# A nanobody on a helical face of Fic

The surface that this nanobody covered on the bacterial cell filamentation protein Fic was mostly helical, with lysines and glutamines set among small hydrophobic patches and a few acidic side chains. All structures and effects on binding described here were computed, and none was tested by experiment.

Target sequence: MYEAVNRSLDIYLEALAGKEQEKVLQKKPVLKIGELAKLVAETVPTIRHWTKAGLLSVANYSPGGYQLYSQDQVVVIKKIRKLQQQDRLTIAEIKKALEKDSQL

Starting nanobody: QVQLQESGGGLVQPGGSLRLSCAASGSIYEILEMGWYRQTPGNQRELVATINFVGSTNYADSLKGRFTISRENAENTVYLQMNSLKPEDTAIYYCKYEALDENLDLYDYWGQGTQVTVSS

The two are predicted to dock like this:
Amino acid sequence: MYEAVNRSLDIYLEALAGKEQEKVLQKKPVLKIGELAKLVAETVPTIRHWTKAGLLSVANYSPGGYQLYSQDQVVVIKKIRKLQQQDRLTIAEIKKALEKDSQL
Amino acid sequence: QVQLQESGGGLVQPGGSLRLSCAASGSIYEILEMGWYRQTPGNQRELVATINFVGSTNYADSLKGRFTISRENAENTVYLQMNSLKPEDTAIYYCKYEALDENLDLYDYWGQGTQVTVSS
């Protein structure tokens, strides 16, 4: 009983810590690639791939040379996943769709 | 706080037409998809039609050709044109938006529903 309660409390506190970190990342004006990946539940290789393909944009670089992304790239990532869920689009087709969306 | 309001429902005879509209108010940052669902008593809500942020549409198979979904980007408004209405189309019609809030979290927003009744 006592040990089971302590174990459940530890799991609960770990979940709260995850939510707190998410709140911190949502407020940062720029994010490193790993922070962005965590915030949007994507892998770093996926974000790197999309950046190389021109779907995502780097806002600037840290003093150490790491790519920094602005919060608007969260929106772009959500849009990429929405398009992939509904259609089997090539990267070129996704890029064209995003460009058309941004013209508005 | 986002609120959706449907309009355009009502009573119509078989073979008639109605145009539903749904407008959003409140803090919506980006809309990824808008849609219409319908429900009869004792049944689950069923898909009628969706339209995403690039204009791609999806329809329930049985309704394709009679119903047309469209959107007005400037007003964040979605429409459902319903033609050749049949008694089996009688239901409460709900609009749904899938959108980001100001924190960029994705949510489903539902309207309160509008009654469509098709009877002679």
């Amino acid at each position: 009983m006592y040990e089971a309660v302590n174990r459940s409390l530890d799991i609960y506190l770990e979940a709260l810590a995850g939510k707190e970190q998410e709140k911190v990342l949502q407020k940062k004006p720029v994010l490193k690639i790993g922070e962005l990946a965590k915030l949007v539940a994507e892998t770093v290789p996926t974000i790197r791939h999309w950046t190389k393909a021109g779907l995502l944009s780097v806002a600037n670089y840290s003093p150490g040379g790491y790519q920094l992304y602005s919060q608007d790239q969260v929106v772009v990532i959500k849009k990429i996943r929405k398009l992939q869920q509904q259609d089997r689009l090539t990267i070129a087709e996704i890029k064209k769709a995003l460009e058309k969306d941004s013209q508005l | 706080q986002v609120q959706l309001q449907e309009s355009g429902g009502g009573l119509v005879q078989p073979g008639g037409s109605l145009r539903l509209s749904c407008a959003a108010s409140g803090s919506i940052y980006e809309i990824l998809e808008m849609g219409w669902y319908r429900q009869t008593p004792g049944n689950q809500r069923e898909l009628v039609a969706t339209i995403n942020f690039v204009g791609s549409t999806n329809y329930a198979d049985s309704l394709k050709g009679r119903f047309t979904i469209s959107r007005e980007n400037a007003e964040n408004t979605v429409y459902l044109q319903m033609n050749s209405l049949k008694p089996e189309d009688t239901a409460i019609y709900y609009c749904k938006y899938e959108a980001l809030d100001e924190n960029l979290d994705l949510y489903d927003y539902w309207g309160q529903g509008t009654q469509v009744t098709v009877s002679s």

Residues are numbered sequentially along each chain, without an antibody numbering scheme. Every substitution was made in the binder, on the best design so far, called the incumbent.

## Glu33 to Asp

In complex with the target, the Glu33 to Asp design was predicted to lose a great deal of affinity. Glu33, in CDR1, had rested against the target's Lys82, formed a salt bridge with it and hydrogen-bonded to Gln86. With Asp, no reliable binding mode emerged. Keeping the charge was not enough, perhaps because Asp has less hydrocarbon to lay against the lysine.

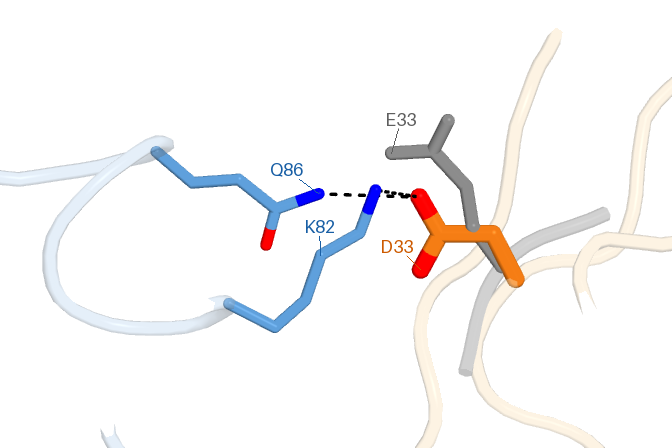
Glu33 to Asp near Lys82 and Gln86, with the old side chain gray, the new one orange and target residues blue. Each close-up shows one of several predicted models, with close polar atoms joined by dashes; the text goes by what most predictions agree on, which may be fewer bonds.

## Phe53 to Asp

The predicted effect of Phe53 to Asp, judged against the incumbent, was a large reduction in binding. This CDR2 ring had lain among the target's Lys79, Lys82, Leu83, Leu98 and Asp101, and the variant could not be placed with confidence. A small carboxylate would probably leave that space unfilled while bringing negative charge toward Asp101.

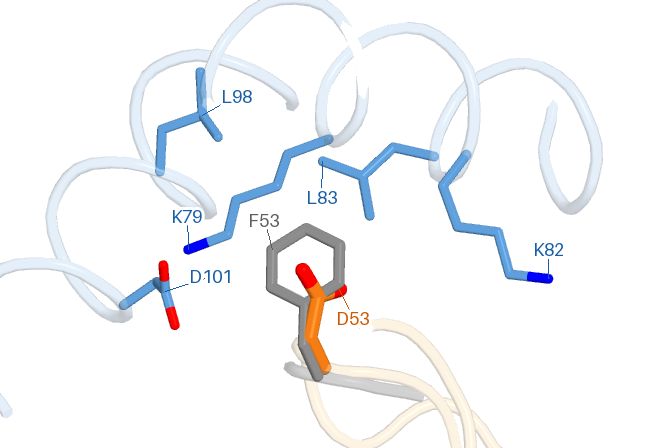
Phe53 to Asp, overlaid on the earlier pose, with target Lys79, Lys82, Leu83, Leu98 and Asp101.

## Glu33 to His and Asn52 to His

With Glu33 and Asn52 both changed to His, modelled affinity fell sharply. Each original residue, one in CDR1 and the other in CDR2, had hydrogen-bonded to the target's Gln86, and Glu33 had also engaged Lys82. The new complex was too uncertain to interpret. Two rigid rings may have crowded that corner, though neither could be blamed individually.

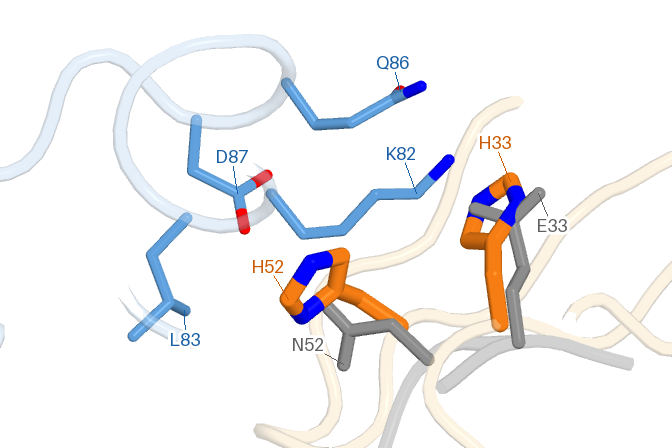
Glu33 to His and Asn52 to His beside target Lys82, Leu83, Gln86 and Asp87.

## Asp105 to Asn

Asp105 to Asn was an affinity-enhancing substitution in the model. Asp105, in CDR3, had hydrogen-bonded to the target's Gln26 while sitting close to the like charge of Glu22. Asn kept the hydrogen bond with a neutral side chain of nearly the same shape, so relief of repulsion was the likely benefit. This design became the incumbent.

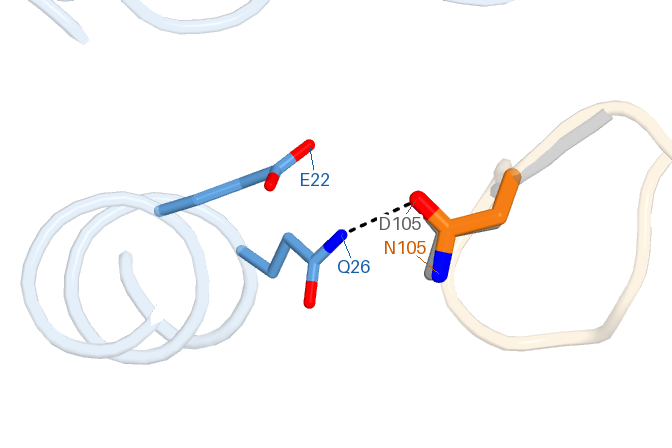
Asp105 to Asn with target Glu22 and Gln26.

## Glu30 to Asp and Asn103 to Gln

The combined effect of Glu30 to Asp and Asn103 to Gln on predicted binding was about neutral. In CDR1, Asp30 retained the salt bridge to the target's Lys79 and the contact with Val75. It gave up packing against Lys79 but also escaped the nearby charge of Asp101, a trade that may have balanced out. Residue 103, in CDR3, only grazed the target's Gln26 in either form. The incumbent stayed.

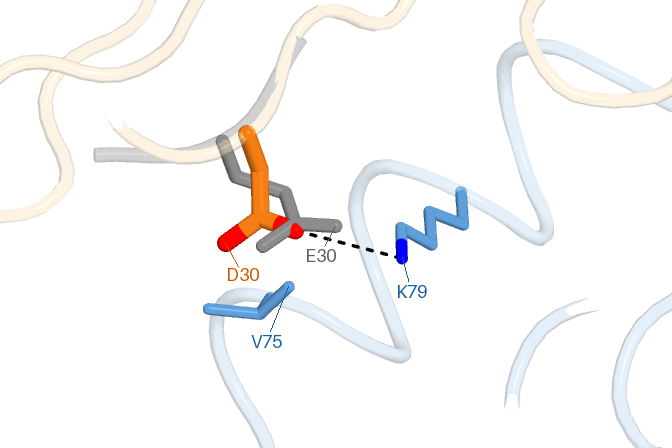
Glu30 to Asp with target Val75 and Lys79.

## Met34 to Pro

When Met34 became Pro, computed affinity dropped steeply. Neither residue made a lasting contact with the target from this CDR1 position, but the interface shifted. The binder's Glu30, Leu32 and Phe53 lost their packing against the target's Val75, Lys78 and Leu98, respectively, while its Glu98 gained packing on Lys82. Proline restricts the backbone and removes an amide hydrogen, which may have distorted the base of the loop.

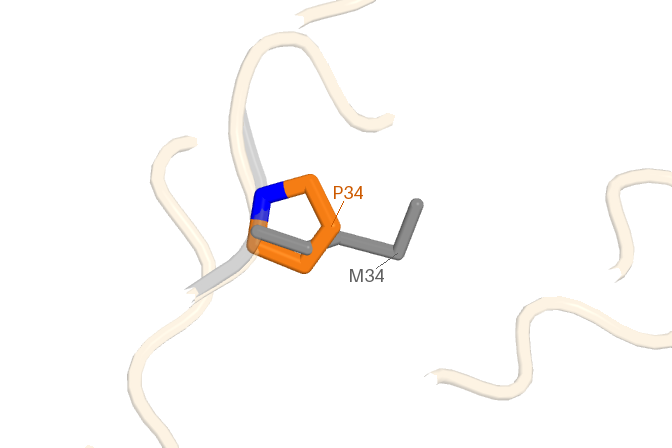
Met34 to Pro, with no target residue near enough to be drawn.

## Glu30 to Trp and Phe53 to Tyr

The design combining Glu30 to Trp with Phe53 to Tyr was predicted to bind far more weakly than the incumbent. It had no convincing placement on Fic. Trp could not reproduce the salt bridge from Glu30 to the target's Lys79, and Tyr added a hydroxyl to a ring that had lain against the target's Leu83 and Leu98. Either could have been costly.

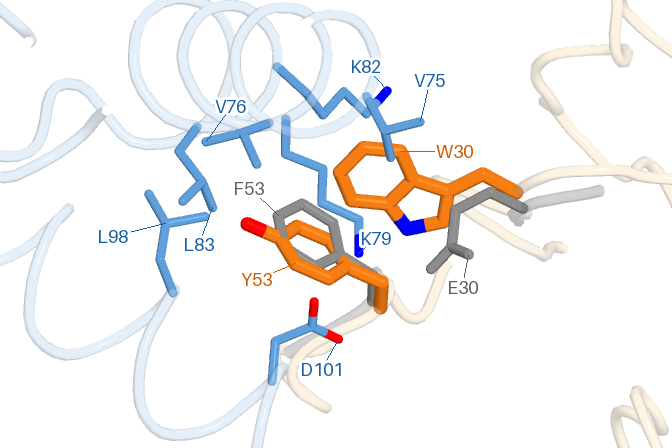
Glu30 to Trp and Phe53 to Tyr, overlaid on the earlier pose, with target residues including Val75, Lys79, Leu83 and Leu98.

## Glu30 to Phe and Glu33 to Arg

The modelled effect of Glu30 to Phe together with Glu33 to Arg was a severe loss of binding. The glutamates had paired with the target's Lys79 and Lys82, respectively, and the variant found no dependable pose. Removing both acids while adding a positive charge plausibly made CDR1 a poor match for this lysine-rich helix, but the individual effects were not separated.

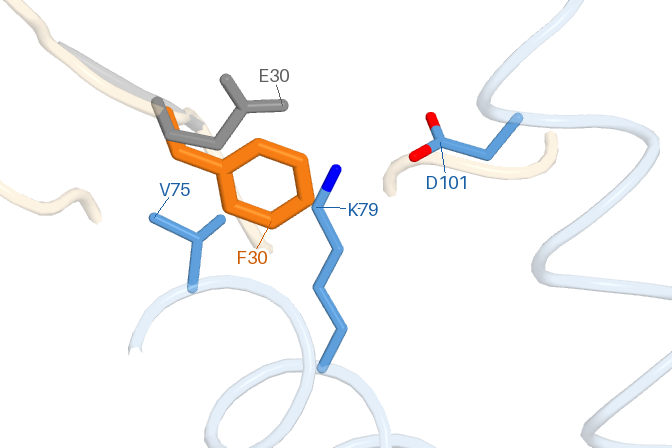
Glu30 to Phe, overlaid on the earlier pose, with target Val75, Lys79 and Asp101.

## Phe53 to Tyr and Asn105 to Tyr

With Phe53 and Asn105 each replaced by Tyr, expected affinity fell a long way. The model no longer settled on an arrangement for the complex. Phe53 had packed around the target's Leu83, and Asn105 had hydrogen-bonded to Gln26, so both ends of the interface received larger side chains. Tyr53 had now appeared in two poor designs, though never on its own.

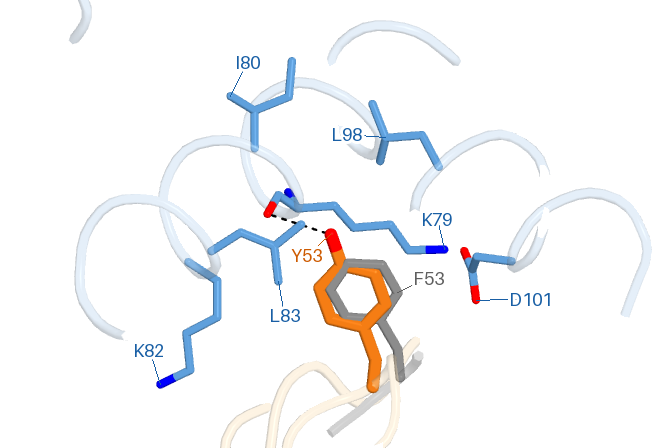
Phe53 to Tyr among target Lys79, Ile80, Lys82, Leu83, Leu98 and Asp101.

## Phe53 to Asn and Glu98 to Asp

Pairing Phe53 to Asn with Glu98 to Asp was strongly affinity-reducing in the prediction. Asn offered little to replace the ring's packing against the target's Leu83 and its neighbors. In CDR3, the shorter Asp may have struggled to reach the target's Lys82, with which Glu98 had formed a salt bridge. Without a trustworthy pose, both explanations remained conjecture.

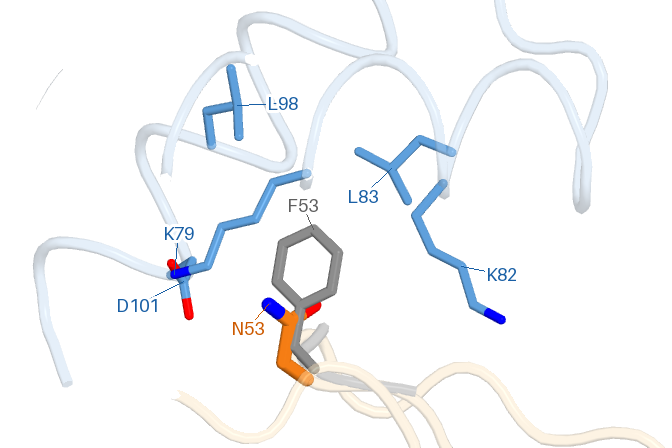
Phe53 to Asn, overlaid on the earlier pose, with target Lys79, Lys82, Leu83, Leu98 and Asp101.

## Glu33 to Ile and Met34 to Ser

The predicted effect of Glu33 to Ile with Met34 to Ser was an improvement over the incumbent. Ile33 gave up the salt bridge to the target's Lys82 but packed against both Lys82 and Gln86, whose side chains have hydrocarbon stems. Ser34, like Met, made no persistent contact.

The binder also resettled. Its Val54 gained a backbone hydrogen bond to the target's Lys100 and packing on Asp101, while Glu30 lost contact with the target's Val75 and Phe53 with Lys82 and Leu98. The credit could not be divided between the substitutions, but position 33 evidently did not require a charge in this setting. Both were carried forward, with Asn105, in the new incumbent.

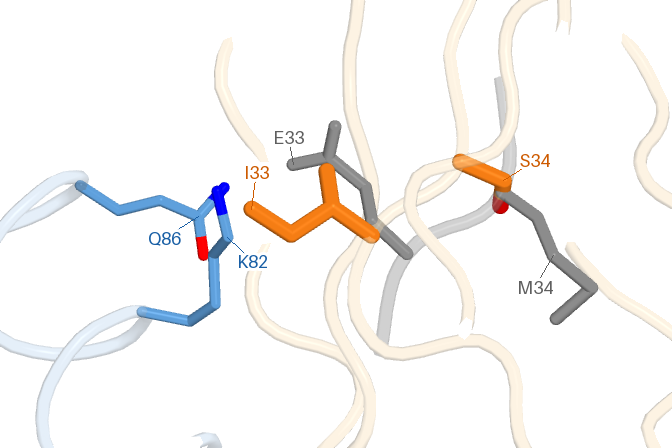
Glu33 to Ile and Met34 to Ser, with target Lys82 and Gln86.

## Leu100 to Arg

Changing the binder's Leu100 to Arg sent its computed affinity far down. This CDR3 leucine had packed on the target's Val75 and Lys78, and no credible complex was obtained after the substitution. Arg probably suited neither neighbor, bringing a charged group toward a valine and a like charge toward a lysine.

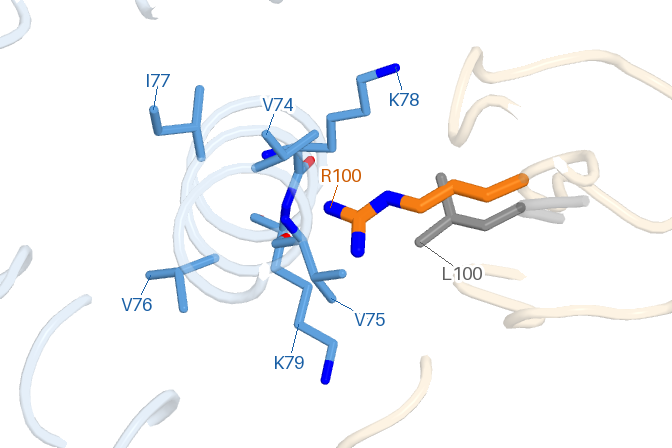
Leu100 to Arg, overlaid on the earlier pose, with the target stretch from Val74 to Lys79.

## Phe53 to Trp and Glu98 to Gln

The design carrying Phe53 to Trp and Glu98 to Gln was predicted to have much lower affinity. Its position on the target was unresolved. Trp may have been too large for the space Phe53 occupied among the target's Lys79, Leu83 and Asp101, and neutral Gln could not keep the salt bridge to Lys82. The pairing left their relative importance open.

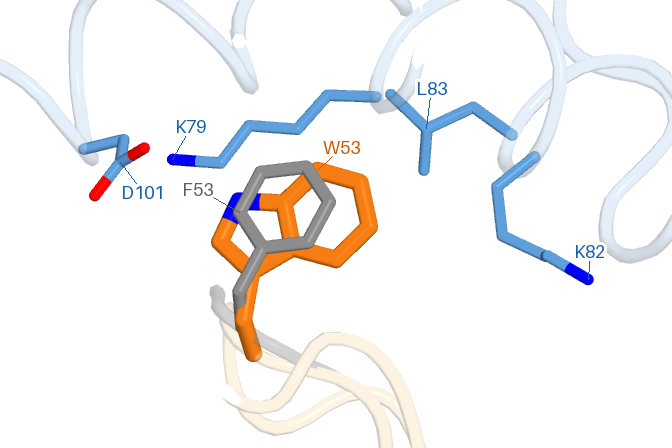
Phe53 to Trp with target Lys79, Lys82, Leu83 and Asp101.

## Asn105 to Leu

Judged against the incumbent, Asn105 to Leu brought a reduction in modelled binding. Leu packed against the target's Glu22 but lost the hydrogen bond to Gln26. Taken with the earlier Asp and Asn comparison, this suggested that the position was best served by a side chain that was both uncharged and able to hydrogen-bond.

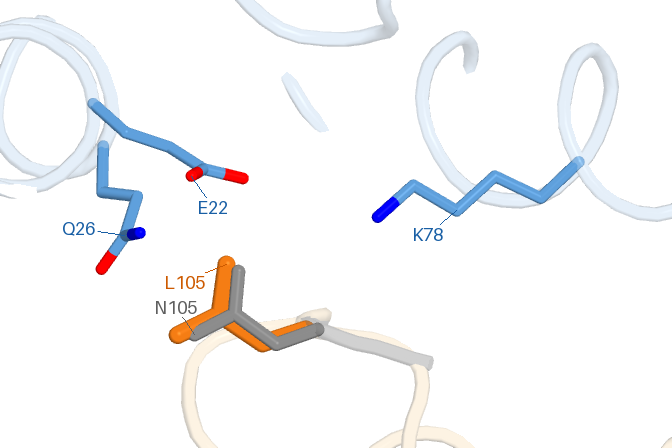
Asn105 to Leu with target Glu22, Gln26 and Lys78.

## Leu104 to Ile and Leu106 to Trp

With the binder's Leu104 changed to Ile and Leu106 to Trp, predicted affinity fell substantially. Ile104 kept its contact with the target's Val75 and its backbone hydrogen bond to Lys78, but lost Val74. Trp106 touched the target's Lys78 as well as Lys82, which Leu had already contacted. Meanwhile, the binder's Leu32 came away from Lys78 and its Leu100 from Val75. The reshaped CDR3 seemed to gain new packing at the expense of a better existing fit.

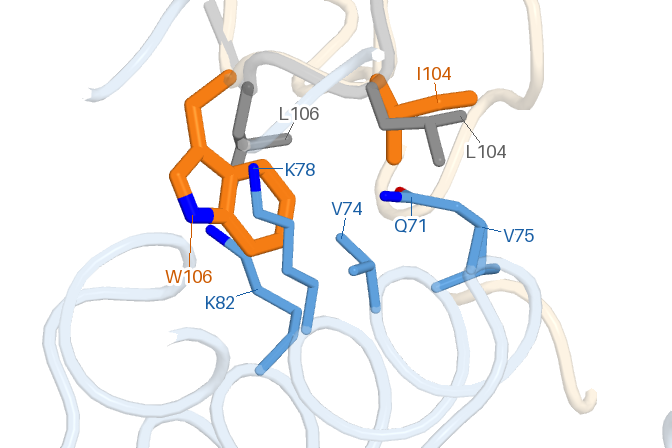
Leu104 to Ile and Leu106 to Trp with target Gln71, Val74, Val75, Lys78 and Lys82.

## Tyr29 to Lys and Ser34 to Met

Tyr29 to Lys, combined with Ser34 to Met, was affinity-reducing in the model. Tyr29, in CDR1, had rested on the target's Val75, whereas Lys made no sustained contact. Position 34 remained out of contact, and the binder's Glu30 regained packing on Val75 and Lys79. Losing the aromatic contact was a plausible cause, although restoring Met34 may also have contributed.

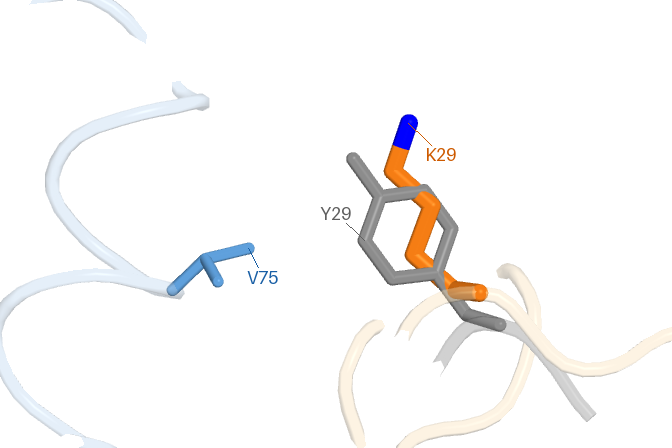
Tyr29 to Lys with target Val75.

## Glu98 to Tyr

The expected effect of Glu98 to Tyr was a large reduction in binding. The substitution removed the incumbent's salt bridge to the target's Lys82, and the variant could not be positioned reliably. As the only isolated change at this site, it gave the clearest support for keeping Glu, although the ring's bulk could have mattered as much as the lost charge.

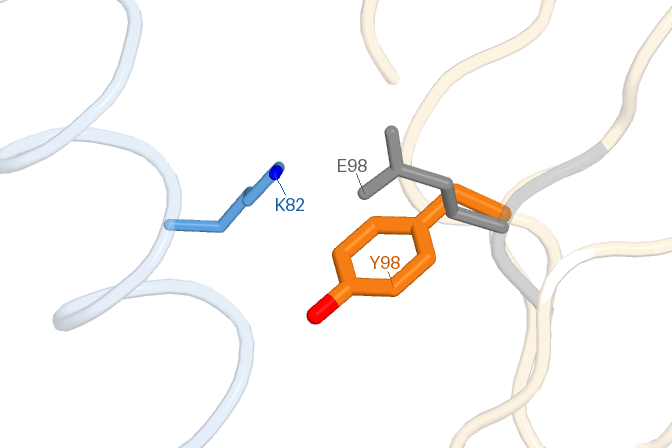
Glu98 to Tyr with target Lys82.

## The resulting binder

The best design overall carried Glu33 to Ile, Met34 to Ser and Asp105 to Asn. It was predicted to bind far better than the starting nanobody, with a confidently modelled interface.

Final sequence: QVQLQESGGGLVQPGGSLRLSCAASGSIYEILISGWYRQTPGNQRELVATINFVGSTNYADSLKGRFTISRENAENTVYLQMNSLKPEDTAIYYCKYEALDENLNLYDYWGQGTQVTVSS

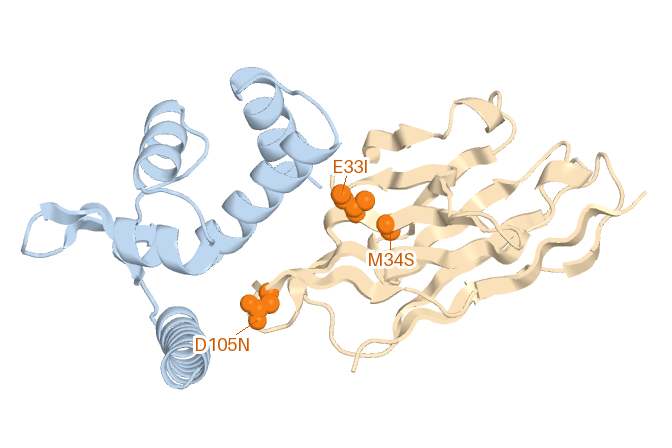
The whole final complex, with the target pale blue, the binder pale orange and side chains that differ from the start as orange spheres.

## What this target wants from a binder

The predictions favored hydrophobic packing along the target helix from Val74 to Gln86, including against the stems of its lysines. The binder's Tyr29, Leu100 and Leu104 covered Val75, its Leu32 lay across Lys78, Lys79 and Lys82, and its Ile33 and Leu106 also met Lys82. Phe53, against the target's Leu83, appeared especially demanding: every design that replaced it fared far worse, though only Asp was tried alone. Beside it, the binder's Val54 reached the target's Ala97, Lys100 and Asp101.

Polar groups were favored where they had specific partners. These were an acid at binder position 30 for Lys79, Glu98 for Lys82, and the neutral amides Asn52 and Asn105 for Gln86 and Gln26. Ser34 belonged to the preferred combination without steadily touching the target.

The models argued against negative charge beside the target's Glu22, positive charge at binder position 100, Asp at 33 or 53, and Pro at 34. They also gave no encouragement to larger aromatic side chains, since every design that introduced one was predicted to bind far more weakly.